Substitutions in a minibinder against an Emticicia antibiotic biosynthesis monooxygenase

Target, an antibiotic biosynthesis monooxygenase from Emticicia (possibly a single domain): MKIFLLLTGLLCFQQLAFSQNKVLEIVTIEIKEGTNKDFEDAITKAKAVISKAKGFISYEAKHCIEQENKYVFLIYWESVEAHMKGFRESDLYKEYRSFLAPFFKTPPVVQHFN

Starting binder, 70 residues: VAALGLSDEMFDFMFDIFYDFQEEKAKERGKSSLSDEDYDELFELIKKNLGLDDDKAEKVIKFLRGIAEL

The predicted pose of the binder on its target:
């Protein structure tokens, strides 16, 4: 019992430590009406591009249940600098934004969390 | 579907203007990021090339500033 609880506690600590060592980028997006299917196809292409970036960890896109034209991206990076200085100044970024930007109804909101 | 009150053609042309402008600044300075003075210059290009008044051109610039944060 005691040894099992210690091992479980260690695994939980490792998960928290890993989560705290990386940066979460959240992108809030509103798209043009009637473009959801095409936008979701564009997300697939954009994900393939950003996945090649130095310091990229993972990418999820979620569709808002309550607001048909609202999406969020949850993107993990090794650091803020990997996104803001590395990726944004790369040719990968130019391709990434070209897939997504045509769909935006309003400016995206980009925030970083640790 | 059009955004910013622009036709789809004008919306696409807006991005062509913006991306070409960023590329030109990157060649000059080695960085694609734009200063406030750069956006003032871009405002005049947007007005001229899209035939927009000040109010609409200002909304376009605010939109493009947000795109630059992506």
């Amino acid at each position: 019992m005691k040894i099992f609880l210690l091992l479980t506690g260690l695994l939980c600590f490792q998960q928290l430590a890993f989560s705290q060592n990386k940066v979460l980028e959240i992108v809030t997006i509103e798209i043009k009406e009637g473009t959801n299917k095409d936008f979701e196809d564009a997300i697939t292409k954009a994900k393939a591009v950003i996945s090649k970036a130095k310091g990229f960890i993972s990418y999820e896109a979620k569709h808002c249940i309550e607001q048909e034209n609202k999406y969020v991206f949850l993107i993990y990076w090794e650091s803020v600098e990997a996104h803001m200085k590395g990726f944004r100044e790369s040719d990968l970024y130019k391709e990434y934004r070209s897939f997504l930007a045509p769909f935006f109804k309003t400016p995206p909101v980009v925030q970083h969390f640790n | 579907v059009a955004a910013l009150g622009l036709s789809d053609e004008m919306f696409d042309f807006m991005f062509d203007i913006f991306y070409d402008f960023q590329e030109e600044k990157a060649k000059e300075r080695g960085k694609s990021s734009l200063s406030d003075e750069d956006y003032d210059e871009l405002f005049e290009l947007i007005k001229k090339n899209l035939g927009l008044d000040d109010d609409k051109a200002e909304k376009v610039i605010k939109f493009l500033r947000g795109i630059a944060e992506l």

The site combined a helical stretch of the target, from His83 to Pro102, with the following loop, Phe104 to Pro108, and nearby residues including Lys32 and Val110. It offered both charged side chains and nonpolar surface, which the binder met mainly with its first and third helices, the loop around its Ser32 and its C-terminal residue. All structures and binding effects described here were predicted by computation, and none was measured. Each design was compared with the parent sequence, meaning the best one up to that point.

The first design, E58D/E69M, raised computed binding and became the parent sequence. Binder Glu69 had formed a salt bridge with target Arg88 and rested against Val110. Methionine gave up the bridge but reached target Met84 as well as Val110, suggesting that a flexible nonpolar chain suited this patch. Binder position 58 had no stable contact in either form, though its contribution was not tested separately.

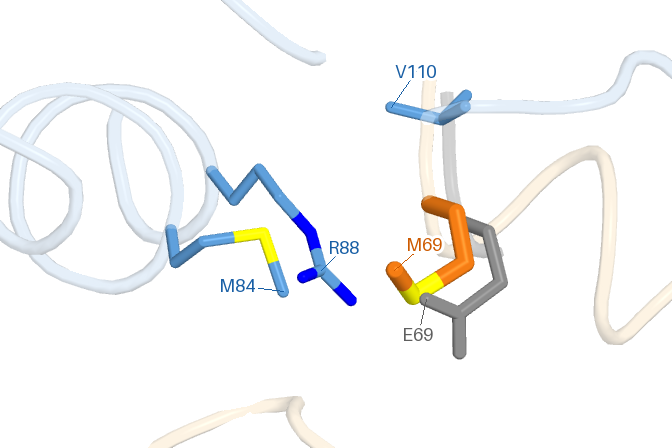
E69M beside target Met84, Arg88 and Val110, with the old side chain in gray, the new one in orange and target residues in blue. The close-ups each come from a single predicted structure, whose polar contacts are dashed; the text counts only contacts that most of the models share.

With F15L/D16E, computed binding went up again, and both substitutions were kept. Binder Leu15 lay against target Ala101 as phenylalanine had, while position 16 stayed off the interface. Elsewhere, binder Ser33 gained a hydrogen bond to target Glu89, and binder Phe63 reached target Lys105. The smaller leucine may have let the binder settle more closely.

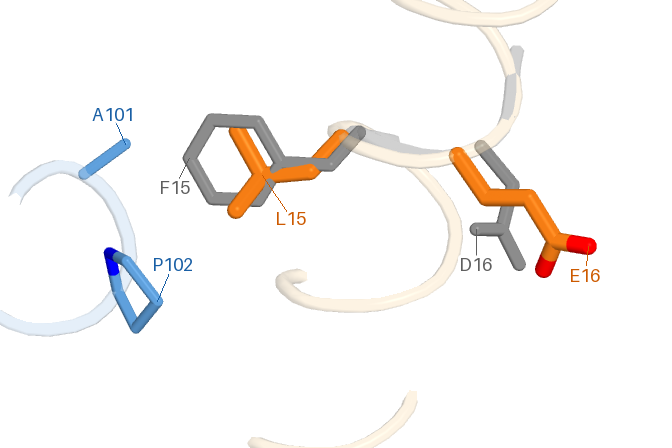
F15L/D16E with target Ala101 and Pro102.

A68M lowered computed binding and was dropped. Binder Ala68 had only grazed target Arg88 and Tyr93, whereas the backbone of Met68 hydrogen-bonded to both. However, the newly gained contacts with target Glu89 and Lys105 disappeared, as did the packing of binder Ile67 on target Ala101. The longer side chain may have shifted the binder.

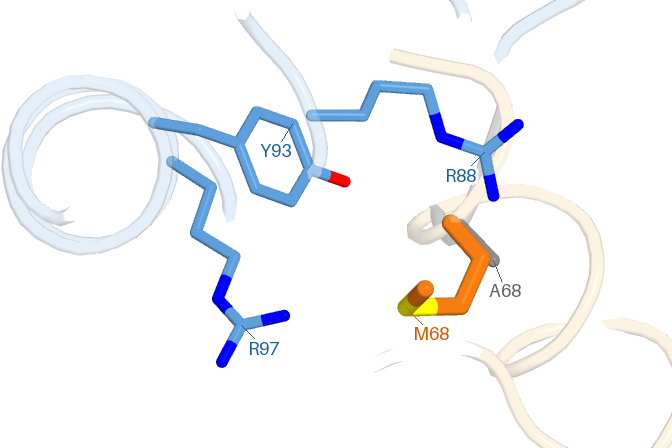
A68M with target Arg88, Tyr93 and Arg97.

S33I increased computed binding and was carried forward. Binder Ser33 had hydrogen-bonded to target Glu89 through both backbone and side chain. Isoleucine kept the backbone bond and packed against target Arg88 and Glu89, although binder Met69 lost touch with Arg88. Covering the hydrocarbon stems of these charged residues was apparently worth more than the serine hydroxyl.

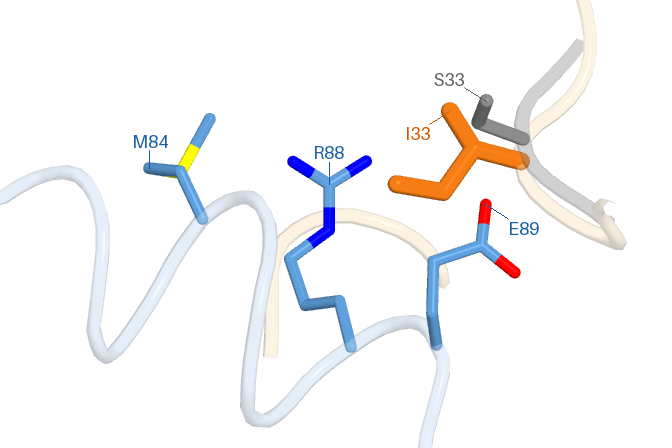
S33I with target Met84, Arg88 and Glu89.

I17L left computed binding essentially unchanged, so the parent sequence stood. Neither side chain at this position in the binder's first helix made lasting contact with the target.

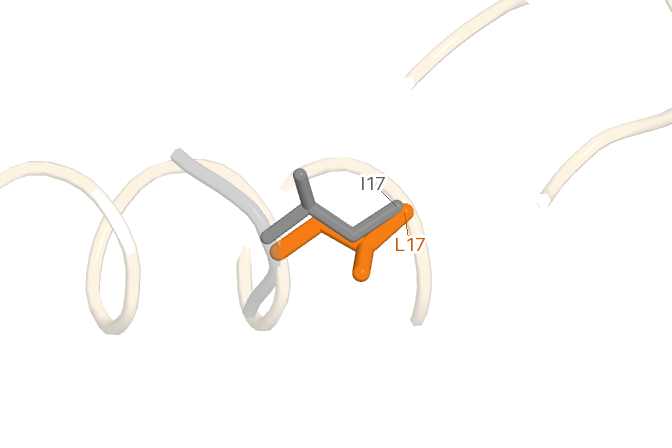
I17L, with no target residue near enough to be drawn.

Computed binding fell sharply with A68D/M69Y, which was discarded. Binder Asp68 made the backbone hydrogen bonds to target Arg88 and Tyr93 that alanine made in the parent sequence, and binder Tyr69 still touched target Met84 and Val110. Farther away, binder Ser32 and Ile33 lost their hydrogen bonds to target Glu89. The larger side chains may have displaced that loop, but their effects could not be separated.

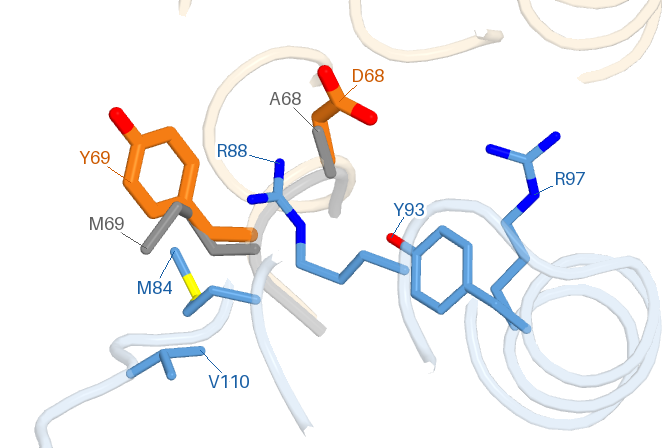
A68D/M69Y with target Met84, Arg88, Tyr93, Arg97 and Val110.

L15F/S32R also sent computed binding down and was not kept. Binder Phe15 touched target Ala101 but missed Pro102, which leucine reached in the parent sequence. Binder Arg32, like serine, hydrogen-bonded to target Glu89, but it also brought a positive charge up against target Lys94. That repulsion, the return of the ring, or both could have been responsible.

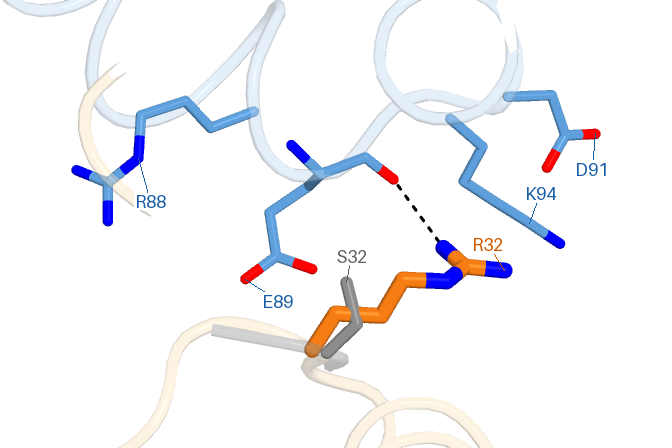
S32R with target Arg88, Glu89, Asp91 and Lys94.

For E23A/L70I, computed binding held about level, and the parent sequence was retained. Alanine removed the salt bridge from binder Glu23 to target Lys94. Binder Ile70 preserved leucine's backbone bond to target His83 and its packing on Arg97, Phe104 and Pro108, and added Tyr96 and Leu100. Either both changes mattered little or they offset each other.

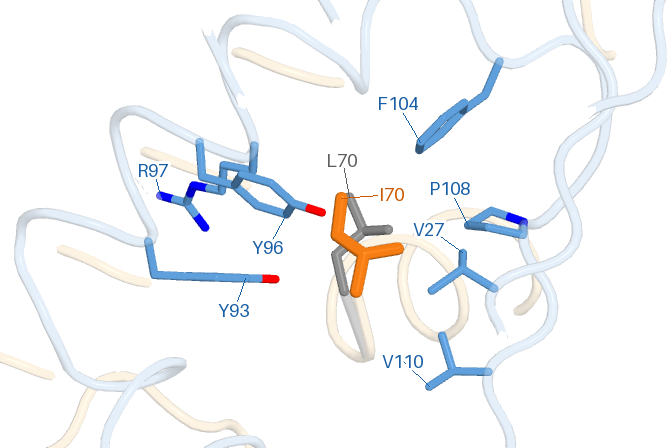
L70I with target Val27, Tyr93, Tyr96, Arg97, Phe104, Pro108 and Val110.

Y19S/I33V reduced computed binding and was set aside. Binder Tyr19 had lain against target Arg97, which serine could hardly reach, although binder Phe18 and Ile67 picked up contact with it. Binder Val33 still packed on target Arg88 and Glu89 but lacked isoleucine's backbone bond to Glu89. Either shortening could have loosened the fit.

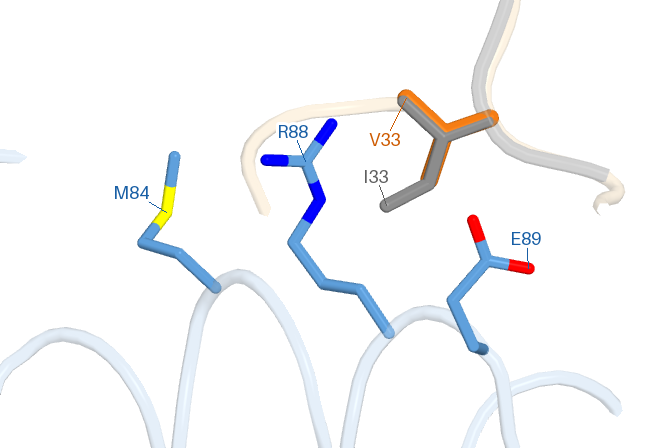
I33V with target Met84, Arg88 and Glu89.

Computed binding dropped with L70T, and leucine stayed. Binder Thr70 held the backbone bond to target His83 and the contact with Pro108, but no longer reached Arg97 or Phe104. Since this substitution came alone, it gave direct evidence that the pocket preferred a larger nonpolar side chain to a short polar one.

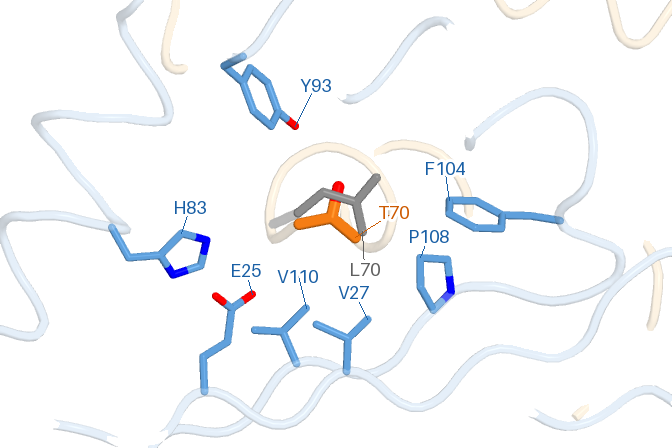
L70T with target Glu25, Val27, His83, Tyr93, Phe104, Pro108 and Val110.

Q22E made no real difference to computed binding and was not adopted. The hydrogen bond from binder Gln22 to target Arg97 became a salt bridge, and binder Leu70 gained packing on target Tyr96 and Leu100. Meanwhile, binder Ser32 and Ile33 lost their bonds to target Glu89, perhaps cancelling any benefit.

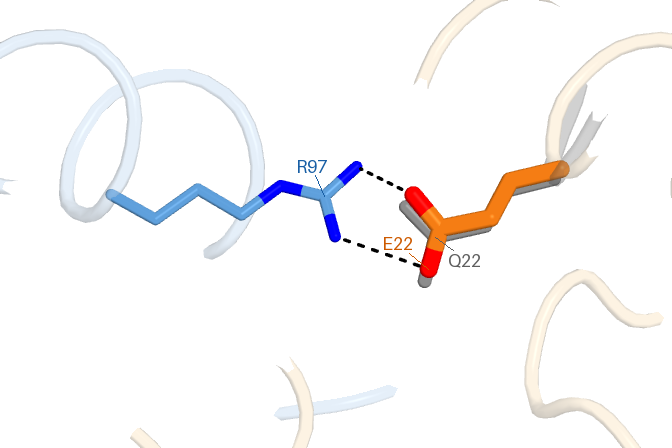
Q22E with target Arg97.

A2F/K62E took computed binding up and became the new parent sequence. Binder Ala2 had made no consistent contact, whereas phenylalanine lay on target Thr106 and Pro107. Binder Glu62 also packed on Pro107, which lysine had only brushed. Aromatic rings stack well on proline, and the added coverage plausibly outweighed lost contacts with target Pro102 and Lys105, though neither substitution was tried alone.

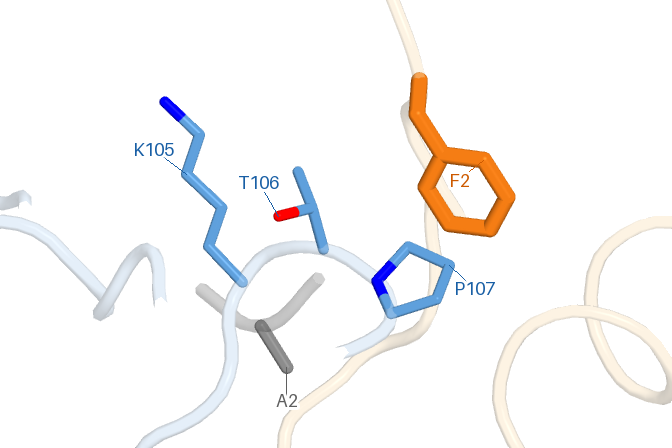
A2F with target Lys105, Thr106 and Pro107, the old binder laid onto the new pose.

F2N/M69K brought computed binding down and was rejected. Binder Asn2 left target Thr106 and Pro107, and binder Glu62 also came off Pro107. Binder Lys69 kept contact with target Val110 but lost Met84, and its backbone bond moved from target His83 to Arg88. Both substitutions put polar groups where nonpolar ones had packed, a likely reason for the decline.

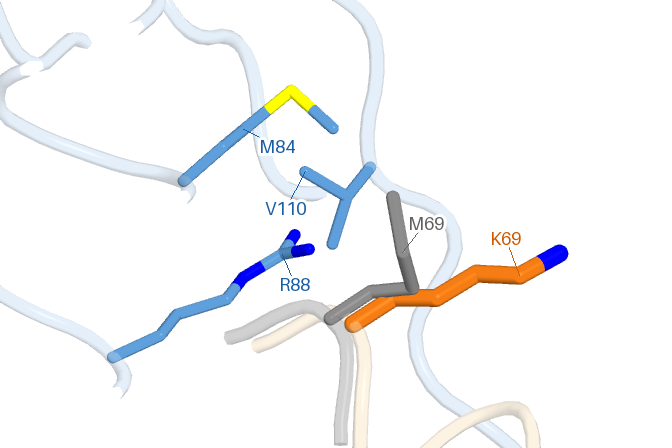
M69K with target Met84, Arg88 and Val110.

With G66L/I67Y, computed binding fell steeply, and the design was abandoned. Binder Gly66 had sat just at the edge of target Pro107 and Pro108, while binder Ile67 packed on target Ala101 and Phe104 and hydrogen-bonded to Tyr93 through its backbone. The variant could not be placed reliably on the target, so crowding by the larger side chains remained only a possible explanation.

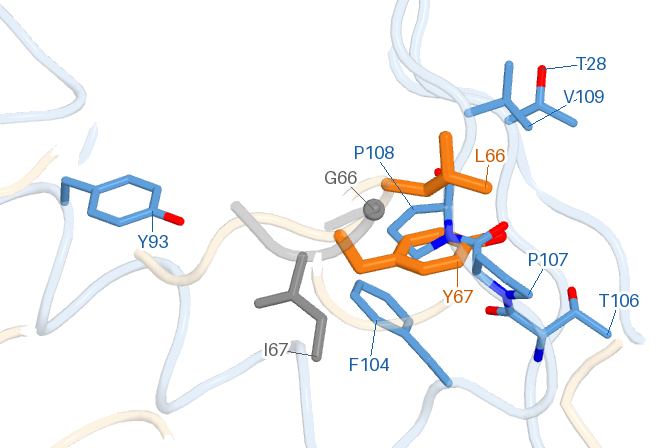
G66L/I67Y laid onto the earlier design's pose, with target Thr28, Tyr93, Phe104, Thr106, Pro107, Pro108 and Val109.

F2L/L15Y produced a large fall in computed binding and was not retained. Binder Leu2 touched target Lys105 instead of Thr106 and Pro107. Binder Tyr15 stayed on target Ala101 and added a hydrogen bond to its backbone, but binder Phe11 lost target Pro102 and binder Glu62 lost target Pro107. The new bond apparently could not make up for the disturbed packing.

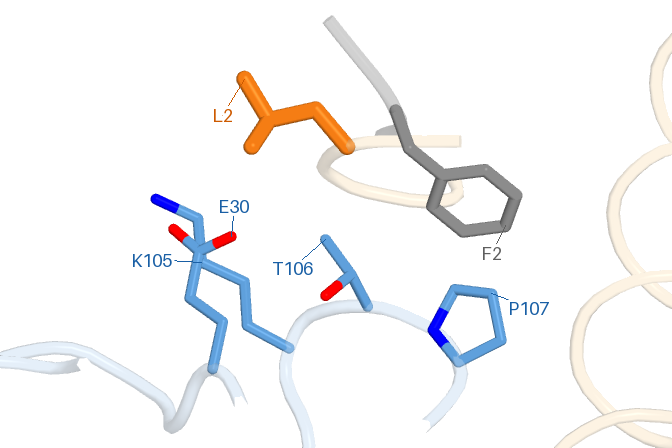
F2L with target Glu30, Lys105, Thr106 and Pro107.

L15Y/I67M likewise drove computed binding far down, leaving the parent sequence in place. Binder Met67 kept isoleucine's contacts and added target Pro108. Binder Tyr15 again bonded to the backbone of target Ala101, and again the binder's Phe11 and Glu62 lost their proline partners. The repeated pattern cast suspicion on tyrosine without clearing methionine.

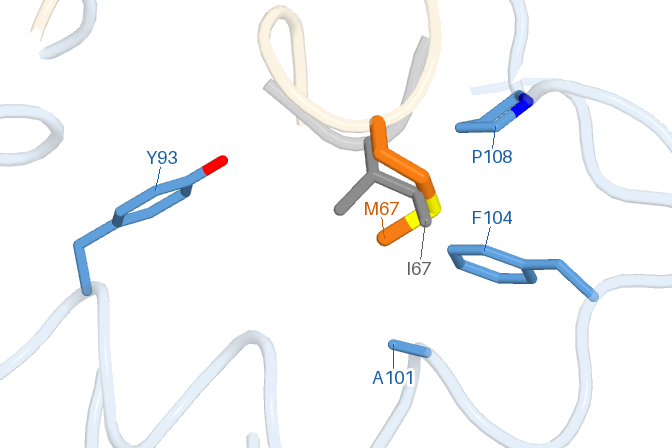
I67M with target Tyr93, Ala101, Phe104 and Pro108.

Computed binding went down with Y19Q/A68D, so neither substitution was kept. Binder Asp68 added salt bridges to target Arg88 and Arg97, but binder Gln19 scarcely touched Arg97, where tyrosine had packed. The bridge from binder Glu23 to target Lys94 and the backbone bond from binder Met69 to target His83 also vanished. The new charge pairs did not appear to repay these losses.

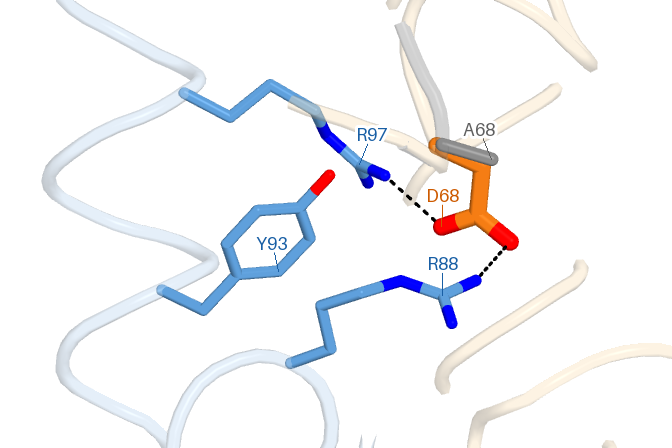
A68D with target Arg88, Tyr93 and Arg97.

G66F/M69L cut computed binding heavily and was discarded. Binder Phe66 packed on target Pro107 and Pro108, which glycine had merely skirted, but binder Glu62 and Leu70 lost their respective contacts with those prolines. Binder Leu69 kept target Val110 while losing Met84 and the backbone bond to His83. The ring may have acted as a wedge, and leucine may have lacked methionine's reach.

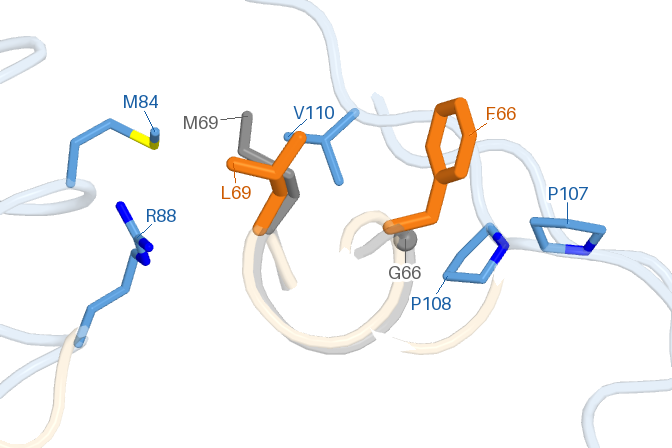
G66F/M69L with target Met84, Arg88, Pro107, Pro108 and Val110.

The best design overall carried A2F/F15L/D16E/S33I/E58D/K62E/E69M. Its computed binding was far above that of the starting binder, and its interface was predicted with confidence.

Final binder: VFALGLSDEMFDFMLEIFYDFQEEKAKERGKSILSDEDYDELFELIKKNLGLDDDKADKVIEFLRGIAML

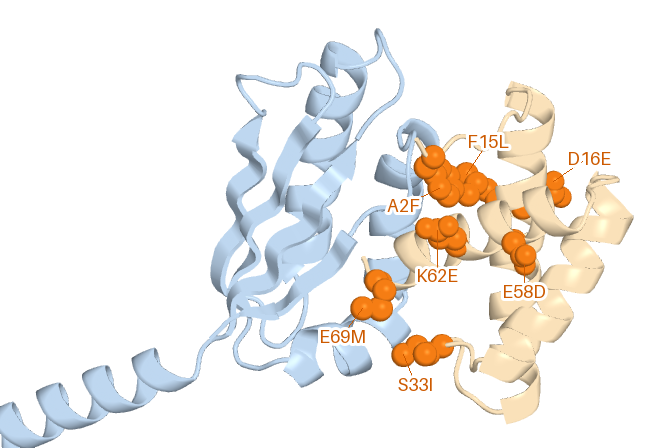
The final complex, with the target in pale blue, the binder in pale orange and side chains that differ from the start as orange spheres.

The predictions favored close nonpolar packing over added charge pairs. The clearest evidence, from single substitutions, supported binder Ile33 against target Arg88 and Glu89, a leucine-sized nonpolar residue at binder position 70 against target Arg97, Phe104 and Pro108, and alanine rather than methionine at binder position 68. Paired substitutions pointed to binder Phe2 and Glu62 on target Pro107, binder Leu15 on target Ala101, binder Tyr19 on target Arg97, binder Ile67 on target Ala101 and Phe104, and binder Met69 on target Met84 and Val110. The binder's Phe11 and Phe63 also packed at the interface but were never varied, while its Ser32 and Gln22 supplied hydrogen bonds to target Glu89 and Arg97.

The predictions argued against a short polar residue at binder position 70 or added bulk at 68. Less directly, they disfavored aromatic rings at binder position 15, large residues in place of binder Gly66, and a positive charge at binder position 32, next to target Lys94.